Substitutions in a minibinder against a bacterial acyl-CoA thioesterase

The target is a bacterial acyl-CoA thioesterase, or possibly one domain of it.

Target sequence: MSDRITEQDILKDMDKYKHTTNAQVKFHEVDSFGVVHNIQYFYFLEWARTKYFEFIGMPLNHRTYTAENPIMTVRHVMDYFNPLYFTDYYDVLTRTKTIGNSSIVMENVIRMNSGKIAIKAEVTLVYMSDTDYRPTRLPDYMRNAIMMVEGDDLEIIESEPK

Starting minibinder: MTKKDALRIALDNGLSAYESPDGTLKVFLEFQPDGSIIATVEFWDVAAGLLLRLEIYNFFDRDEMEDFLN

Here is the predicted structure of the unmutated complex.
């Protein structure tokens, strides 16, 4: 594993994150040692992503998610640094890093109340045609909503991110 | 061994799971009814018994996964 981001690298970029949700670890989210199971972090990120889209004026609903032009998650990367325990409070920071023709690359950081980083994540979403299920161009209203919030920190490219 | 090496071994041999000899990589393949493939890659610190990194890919079909691996 040659290119793992460091906690110091994450801390340098914290001011780029435009949206934060706060939460507390619940009993059903931990294993018998009181530690958040690694899969639970995906649910934390999914919820944070939902709130981010509401924040920028692009709320997701069952039609957007399932029936009309679906947005599909095609890649997750999650780096684990420090465990969360039952009752811990944490922030989920969310930003859009990159938009391509049909793709959105989002970043998340889960920050503990201590200031330590629990996880760093990257998620790639693809906007899909509802007729043939192939990638299709992000509509201008979506592109504009993201650009409005992220400003100069947003990378815009014409190819799909790797 | 790289993640692509491990995924290639799993794909070519029809394995739903494969672990590298040193235990630092574990890969899992889930073949979906629609022909898509979910591939999970776990990176482990074996000495500490800690999961360091998790990657999940949703490939639309085998051809896309092959392209990724090549």

Every structure and every verdict on binding here comes from computation, not measurement.

Round 1. F43H/R53H/Y57R is predicted to be strongly deleterious, and the starting design remains the incumbent. In that design, F43 on the binder's third strand touches target M1. On the fourth strand, R53 forms a salt bridge with target D79, and Y57 rests against target R75. The variant cannot be placed reliably. Weakening the charge pair and setting one arginine beside another could both hurt, but their effects cannot be separated.

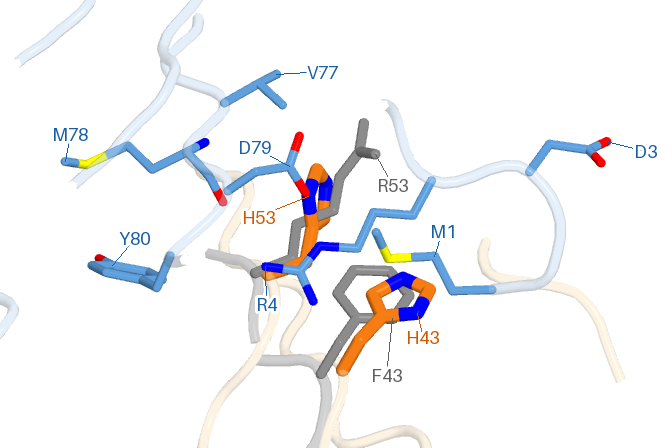
R53H and F43H near target M1, V77 and D79, with old side chains gray, new ones orange and target residues blue. Each close-up shows one of several predicted models, with close polar atoms joined by dashes; the text counts only contacts that most of the models share.

Round 2. L54E is predicted to improve binding and becomes the incumbent. The leucine lies mid-strand against target F42 and Y80. Glutamate gives up that packing but hydrogen-bonds to Y80 and keeps the backbone bond with target M78, while binder L51 loses touch with target N38. The new polar contact may outweigh the lost hydrophobic ones.

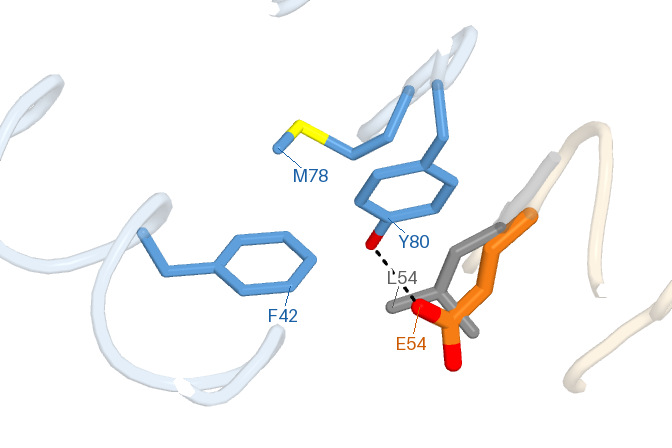
L54E with target F42, M78 and Y80.

Round 3. N58T is predicted to be neutral and is not kept. Threonine, near the end of the fourth strand, preserves the backbone hydrogen bond with target V74 but loses asparagine's packing against it. That side-chain contact seems to contribute little.

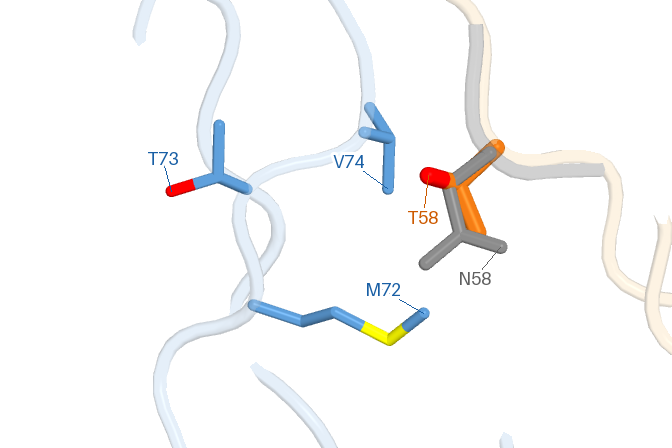
N58T beside target M72, T73 and V74.

Round 4. With L52M, predicted binding is essentially unchanged, so leucine stays. Both flank target R4 and pair their backbone with target Y80, though a backbone hydrogen bond to R4 disappears. One flexible hydrophobic side chain apparently serves about as well as the other.

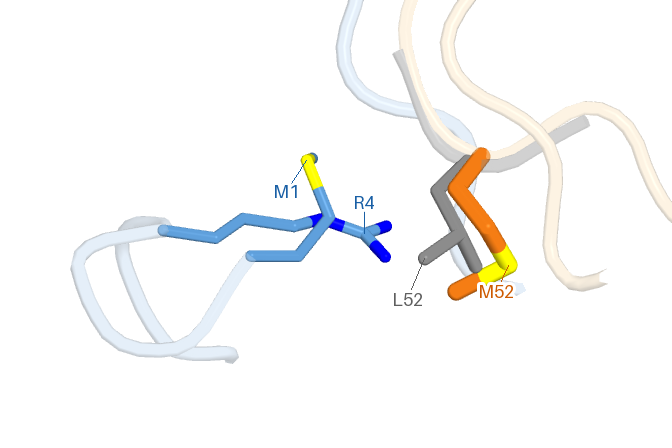
L52M near target M1 and R4.

Round 5. I56T is predicted to impair binding and is discarded. The backbone bond with target H76 survives, but the packing against target F42 does not. Threonine is branched like isoleucine yet smaller and polar, which probably makes it a poorer partner for the aromatic ring.

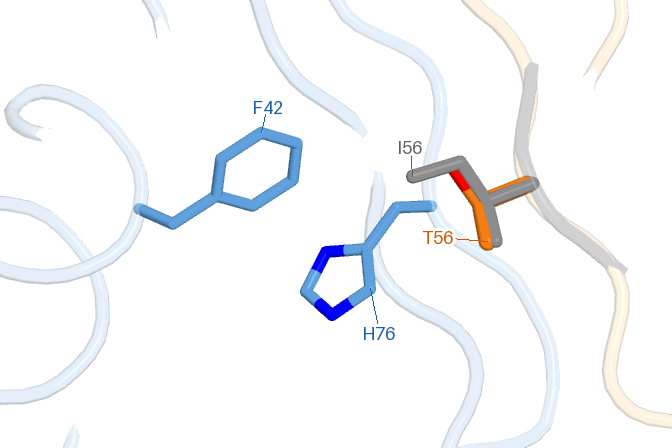
I56T with target F42 and H76.

Round 6. L52Y is predicted to be beneficial and is carried forward. Tyrosine still lies against target R4 and pairs with target Y80, although the backbone bond to R4 goes. Elsewhere, binder D45 gains a salt bridge with R4, binder E54 and F60 gain packing on target Y80 and V74 respectively, and binder F43 and R53 leave target M1. Aromatic rings are good partners for arginine, and this one may hold R4 where D45 can reach it.

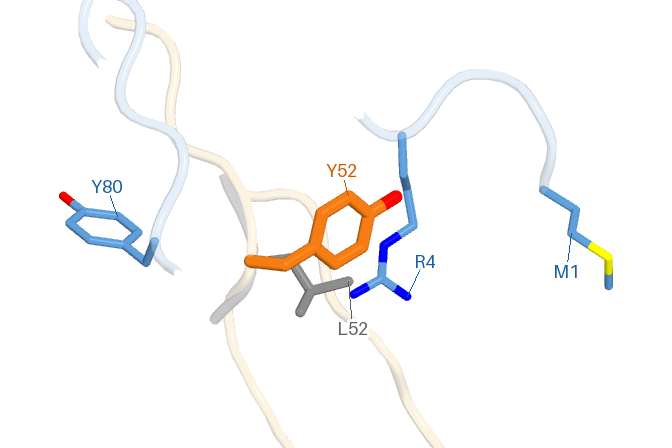
L52Y among target M1, R4 and Y80.

Round 7. L51K/Y52W/R53F is predicted to impair binding severely and is dropped. No dependable model of the complex emerges. The changes put a charge where L51 meets target Y80, enlarge the ring beside target R4 and remove the partner of target D79. Any of these could be responsible.

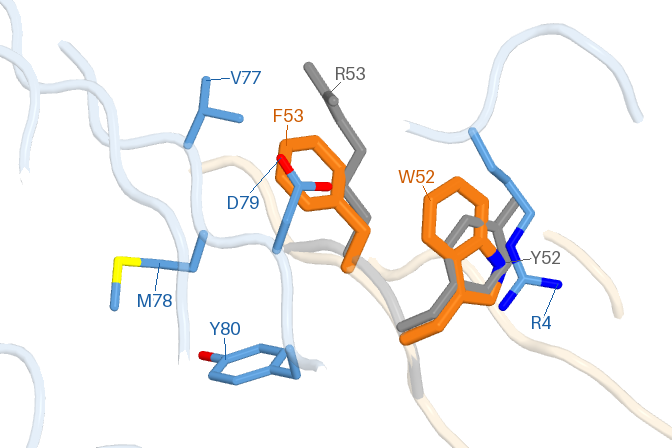
Y52W and R53F laid onto the incumbent's pose, near target R4, D79 and Y80.

Round 8. A17S/E54T/E64D is predicted to improve binding, and all three substitutions enter the incumbent. Positions 17, in the first strand, and 64, in the second helix, have no lasting contact with the target before or after. T54 reproduces glutamate's backbone bond with target M78 and its hydrogen bond and packing with target Y80. Threonine generally suits β-strands, but the contacts do not explain the gain, and no single substitution can claim it.

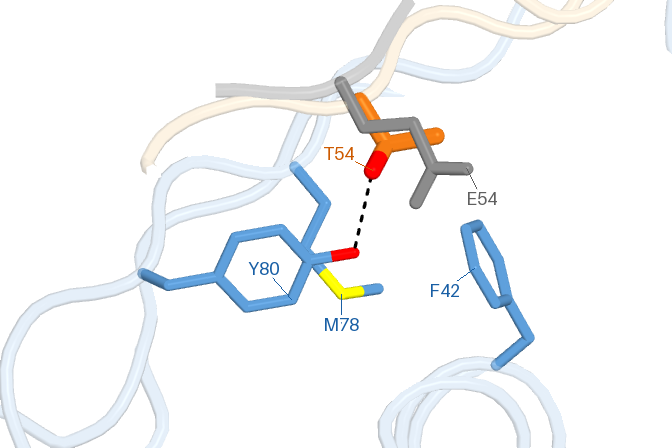
E54T with target F42, M78 and Y80.

Round 9. For Y52I/R53V/E55L, the prediction is strongly deleterious, so the incumbent stands. Three hydrophobic side chains replace the ring on target R4, the salt bridge to target D79 and the glutamate lying against target V77. How the variant would sit is uncertain. Losing partners for the target's charged residues is a plausible cause.

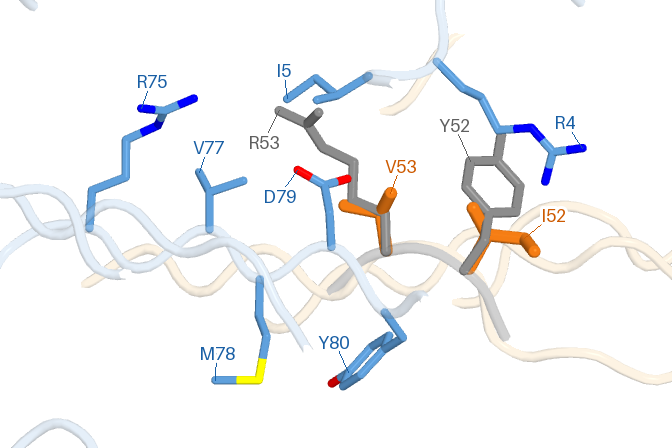
R53V and Y52I overlaid on the incumbent's pose, near target R4, V77 and D79.

Round 10. R53H alone is predicted to be deleterious and is not adopted. Histidine still touches target D79, but a hydrogen bond replaces the salt bridge. Removing arginine's positive charge from the vicinity of target R75 evidently does not compensate. The milder loss than in round 1 suggests that the other substitutions there added to the damage.

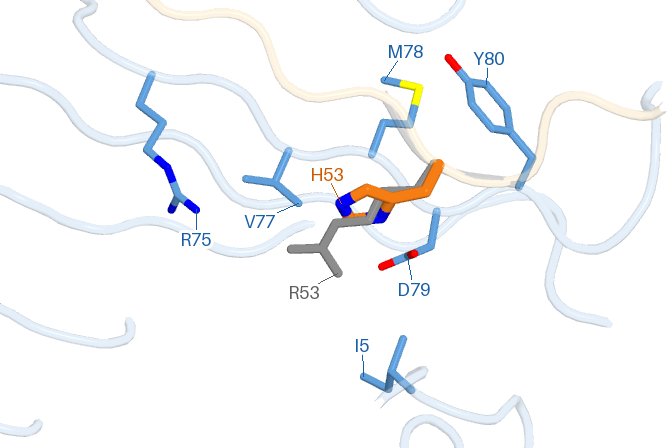
R53H near target R75, V77 and D79.

Round 11. Y52F is predicted to be neutral, and tyrosine is retained. Phenylalanine makes the same contact with target R4 and the same backbone bond with target Y80. The benefit in round 6 therefore seems to come from the ring, with little owed to the hydroxyl.

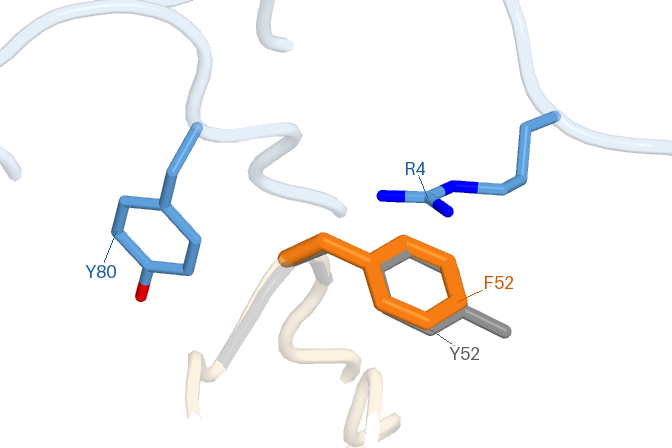
Y52F with target R4 and Y80.

Round 12. Y52G/I56M/Y57F is predicted to impair binding greatly and is set aside. Glycine offers target R4 no side chain, and binder D45 loses its salt bridge to that residue. M56 lacks isoleucine's packing on target F42 and H76, whereas F57 still meets target R75 and binder R53 gains contact with target V77. The backbone bonds at 52 and 56 persist, suggesting that strand pairing needs side-chain support.

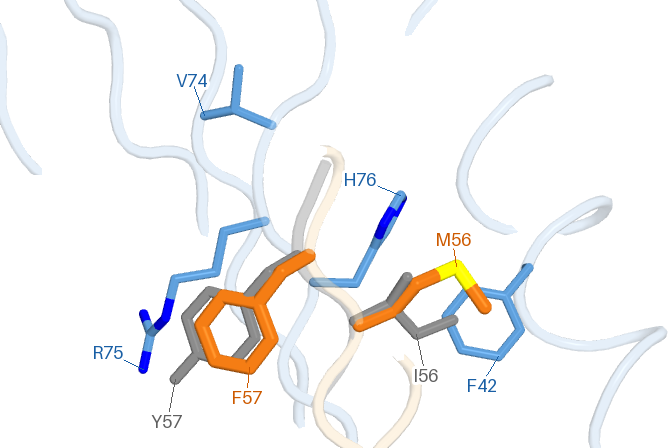
I56M and Y57F near target F42, R75 and H76.

Round 13. I56P is predicted to be highly deleterious and is rejected. Isoleucine contacts target F42 and H76 and pairs its backbone with H76, while the variant yields no trustworthy arrangement. Proline lacks an amide hydrogen and distorts β-strands, so it probably disrupts the pairing that threonine preserved in round 5.

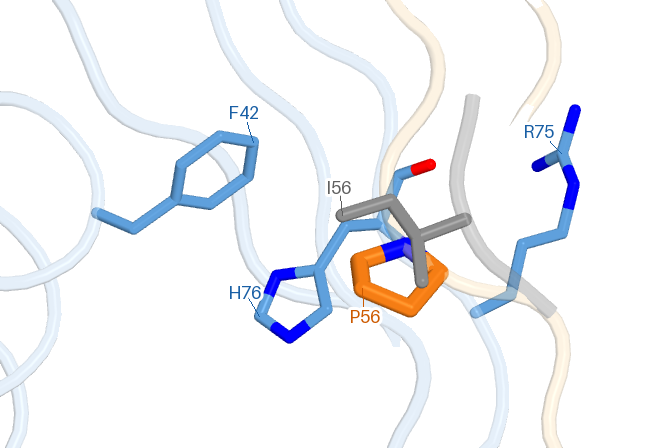
I56P placed on the incumbent's pose, beside target F42, R75 and H76.

Round 14. D45V is predicted to impair binding, so aspartate stays. From the third strand, D45 touches target R4 and forms a salt bridge with it, whereas valine makes no sustained target contact. This single change supports the idea that the charge pair gained in round 6 is useful.

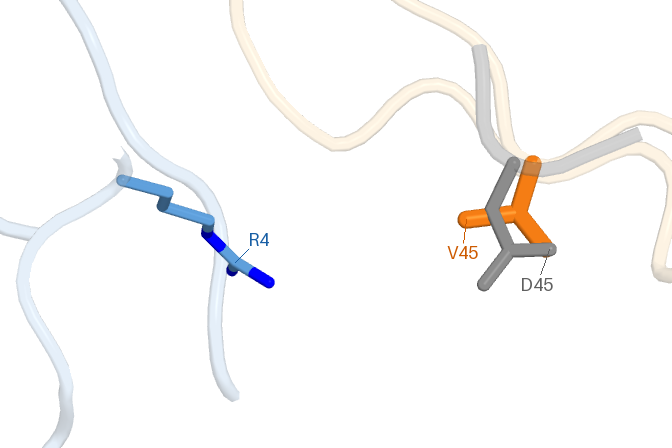
D45V and target R4.

Round 15. Predicted binding is also impaired by E55D, which is not kept. Glutamate lies against target V77, but aspartate only grazes target R75, H76 and V77. Binder R53 picks up contact with V77 without making good the loss. Since the charge is unchanged, side-chain length probably matters here.

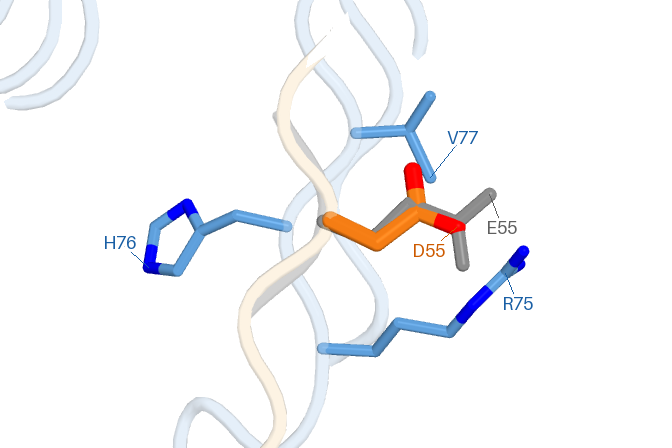
E55D alongside target R75, H76 and V77.

Round 16. R53E is predicted to be strongly deleterious, and arginine remains. The variant has no convincing bound position. Although glutamate might seem to suit nearby target R75, it replaces the salt bridge to target D79 with a likely repulsion. That would explain why it fares worse than histidine.

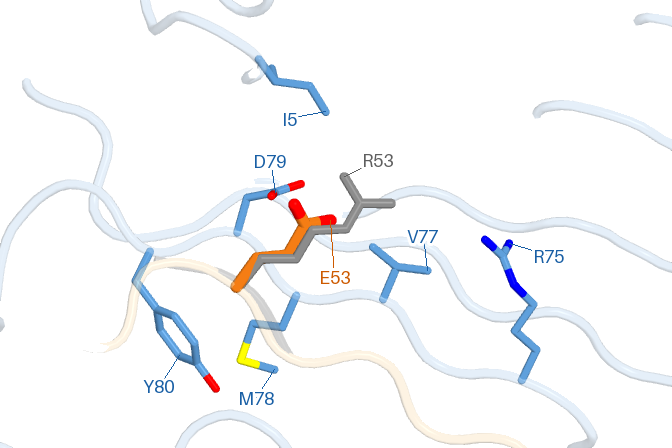
R53E superimposed on the incumbent's pose, near target R75 and D79.

Round 17. Y52Q/R53K/I56V is predicted to impair binding sharply, leaving the incumbent in place. Q52 still touches target R4 and regains a backbone bond to it, but binder D45 loses its salt bridge. K53 contacts target V77 and D79 without forming a salt bridge, despite its positive charge. V56 keeps isoleucine's contacts. The two missing charge pairs are the likeliest explanation, though the substitutions are not tested singly.

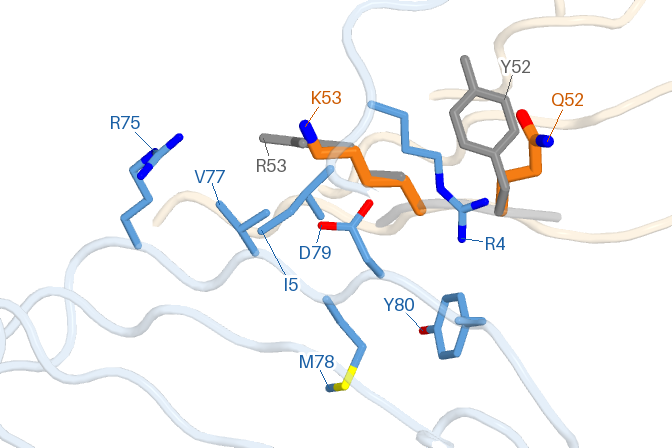
Y52Q and R53K near target R4, V77, D79 and Y80.

Round 18. L51W is predicted to be severely deleterious and is discarded. Leucine, early in the fourth strand, nestles against target Y80. With tryptophan the complex cannot be modelled with confidence, perhaps because the large ring does not fit there.

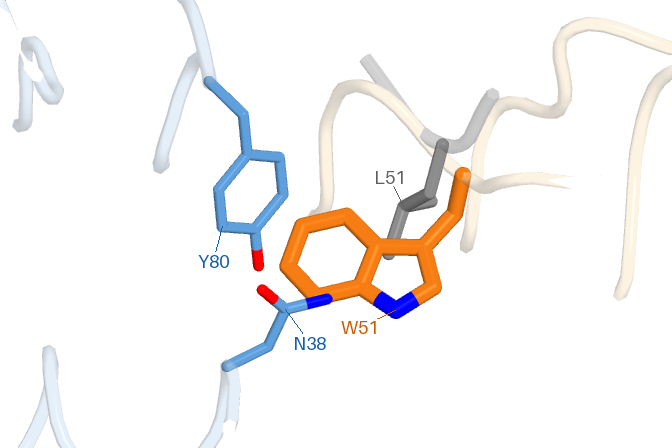
L51W laid onto the incumbent's pose, with target N38 and Y80.

The best design overall is the incumbent from round 8, which differs from the start by A17S/L52Y/L54T/E64D. It is predicted to bind far better than the starting design, and its interface is modelled with confidence.

Final minibinder: MTKKDALRIALDNGLSSYESPDGTLKVFLEFQPDGSIIATVEFWDVAAGLLYRTEIYNFFDRDDMEDFLN

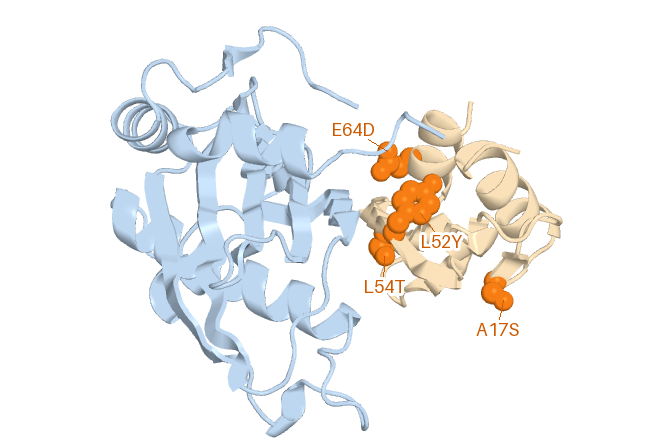
The whole final complex, with the target pale blue, the binder pale orange and the side chains that differ from the start as orange spheres.

For this target, the predictions favor a binder strand that pairs with the target's own, through backbone bonds from binder positions 52, 54, 56 and 58 to target Y80, M78, H76 and V74. They favor tyrosine or phenylalanine at binder position 52 and aspartate at 45, which together engage target R4, and arginine at 53 for target D79. Binder position 54 does well with threonine or glutamate hydrogen-bonding to target Y80, while 56 prefers a branched hydrophobic residue such as isoleucine against target F42. Leucine at binder position 51 and glutamate at 55 have suitable size and reach for target Y80 and V77, and 58 accepts asparagine or threonine.

The predictions argue against proline in the pairing strand, an acidic residue facing target D79, tryptophan at binder position 51, a shorter side chain at 55, a small polar one at 56, and changes that break either salt bridge.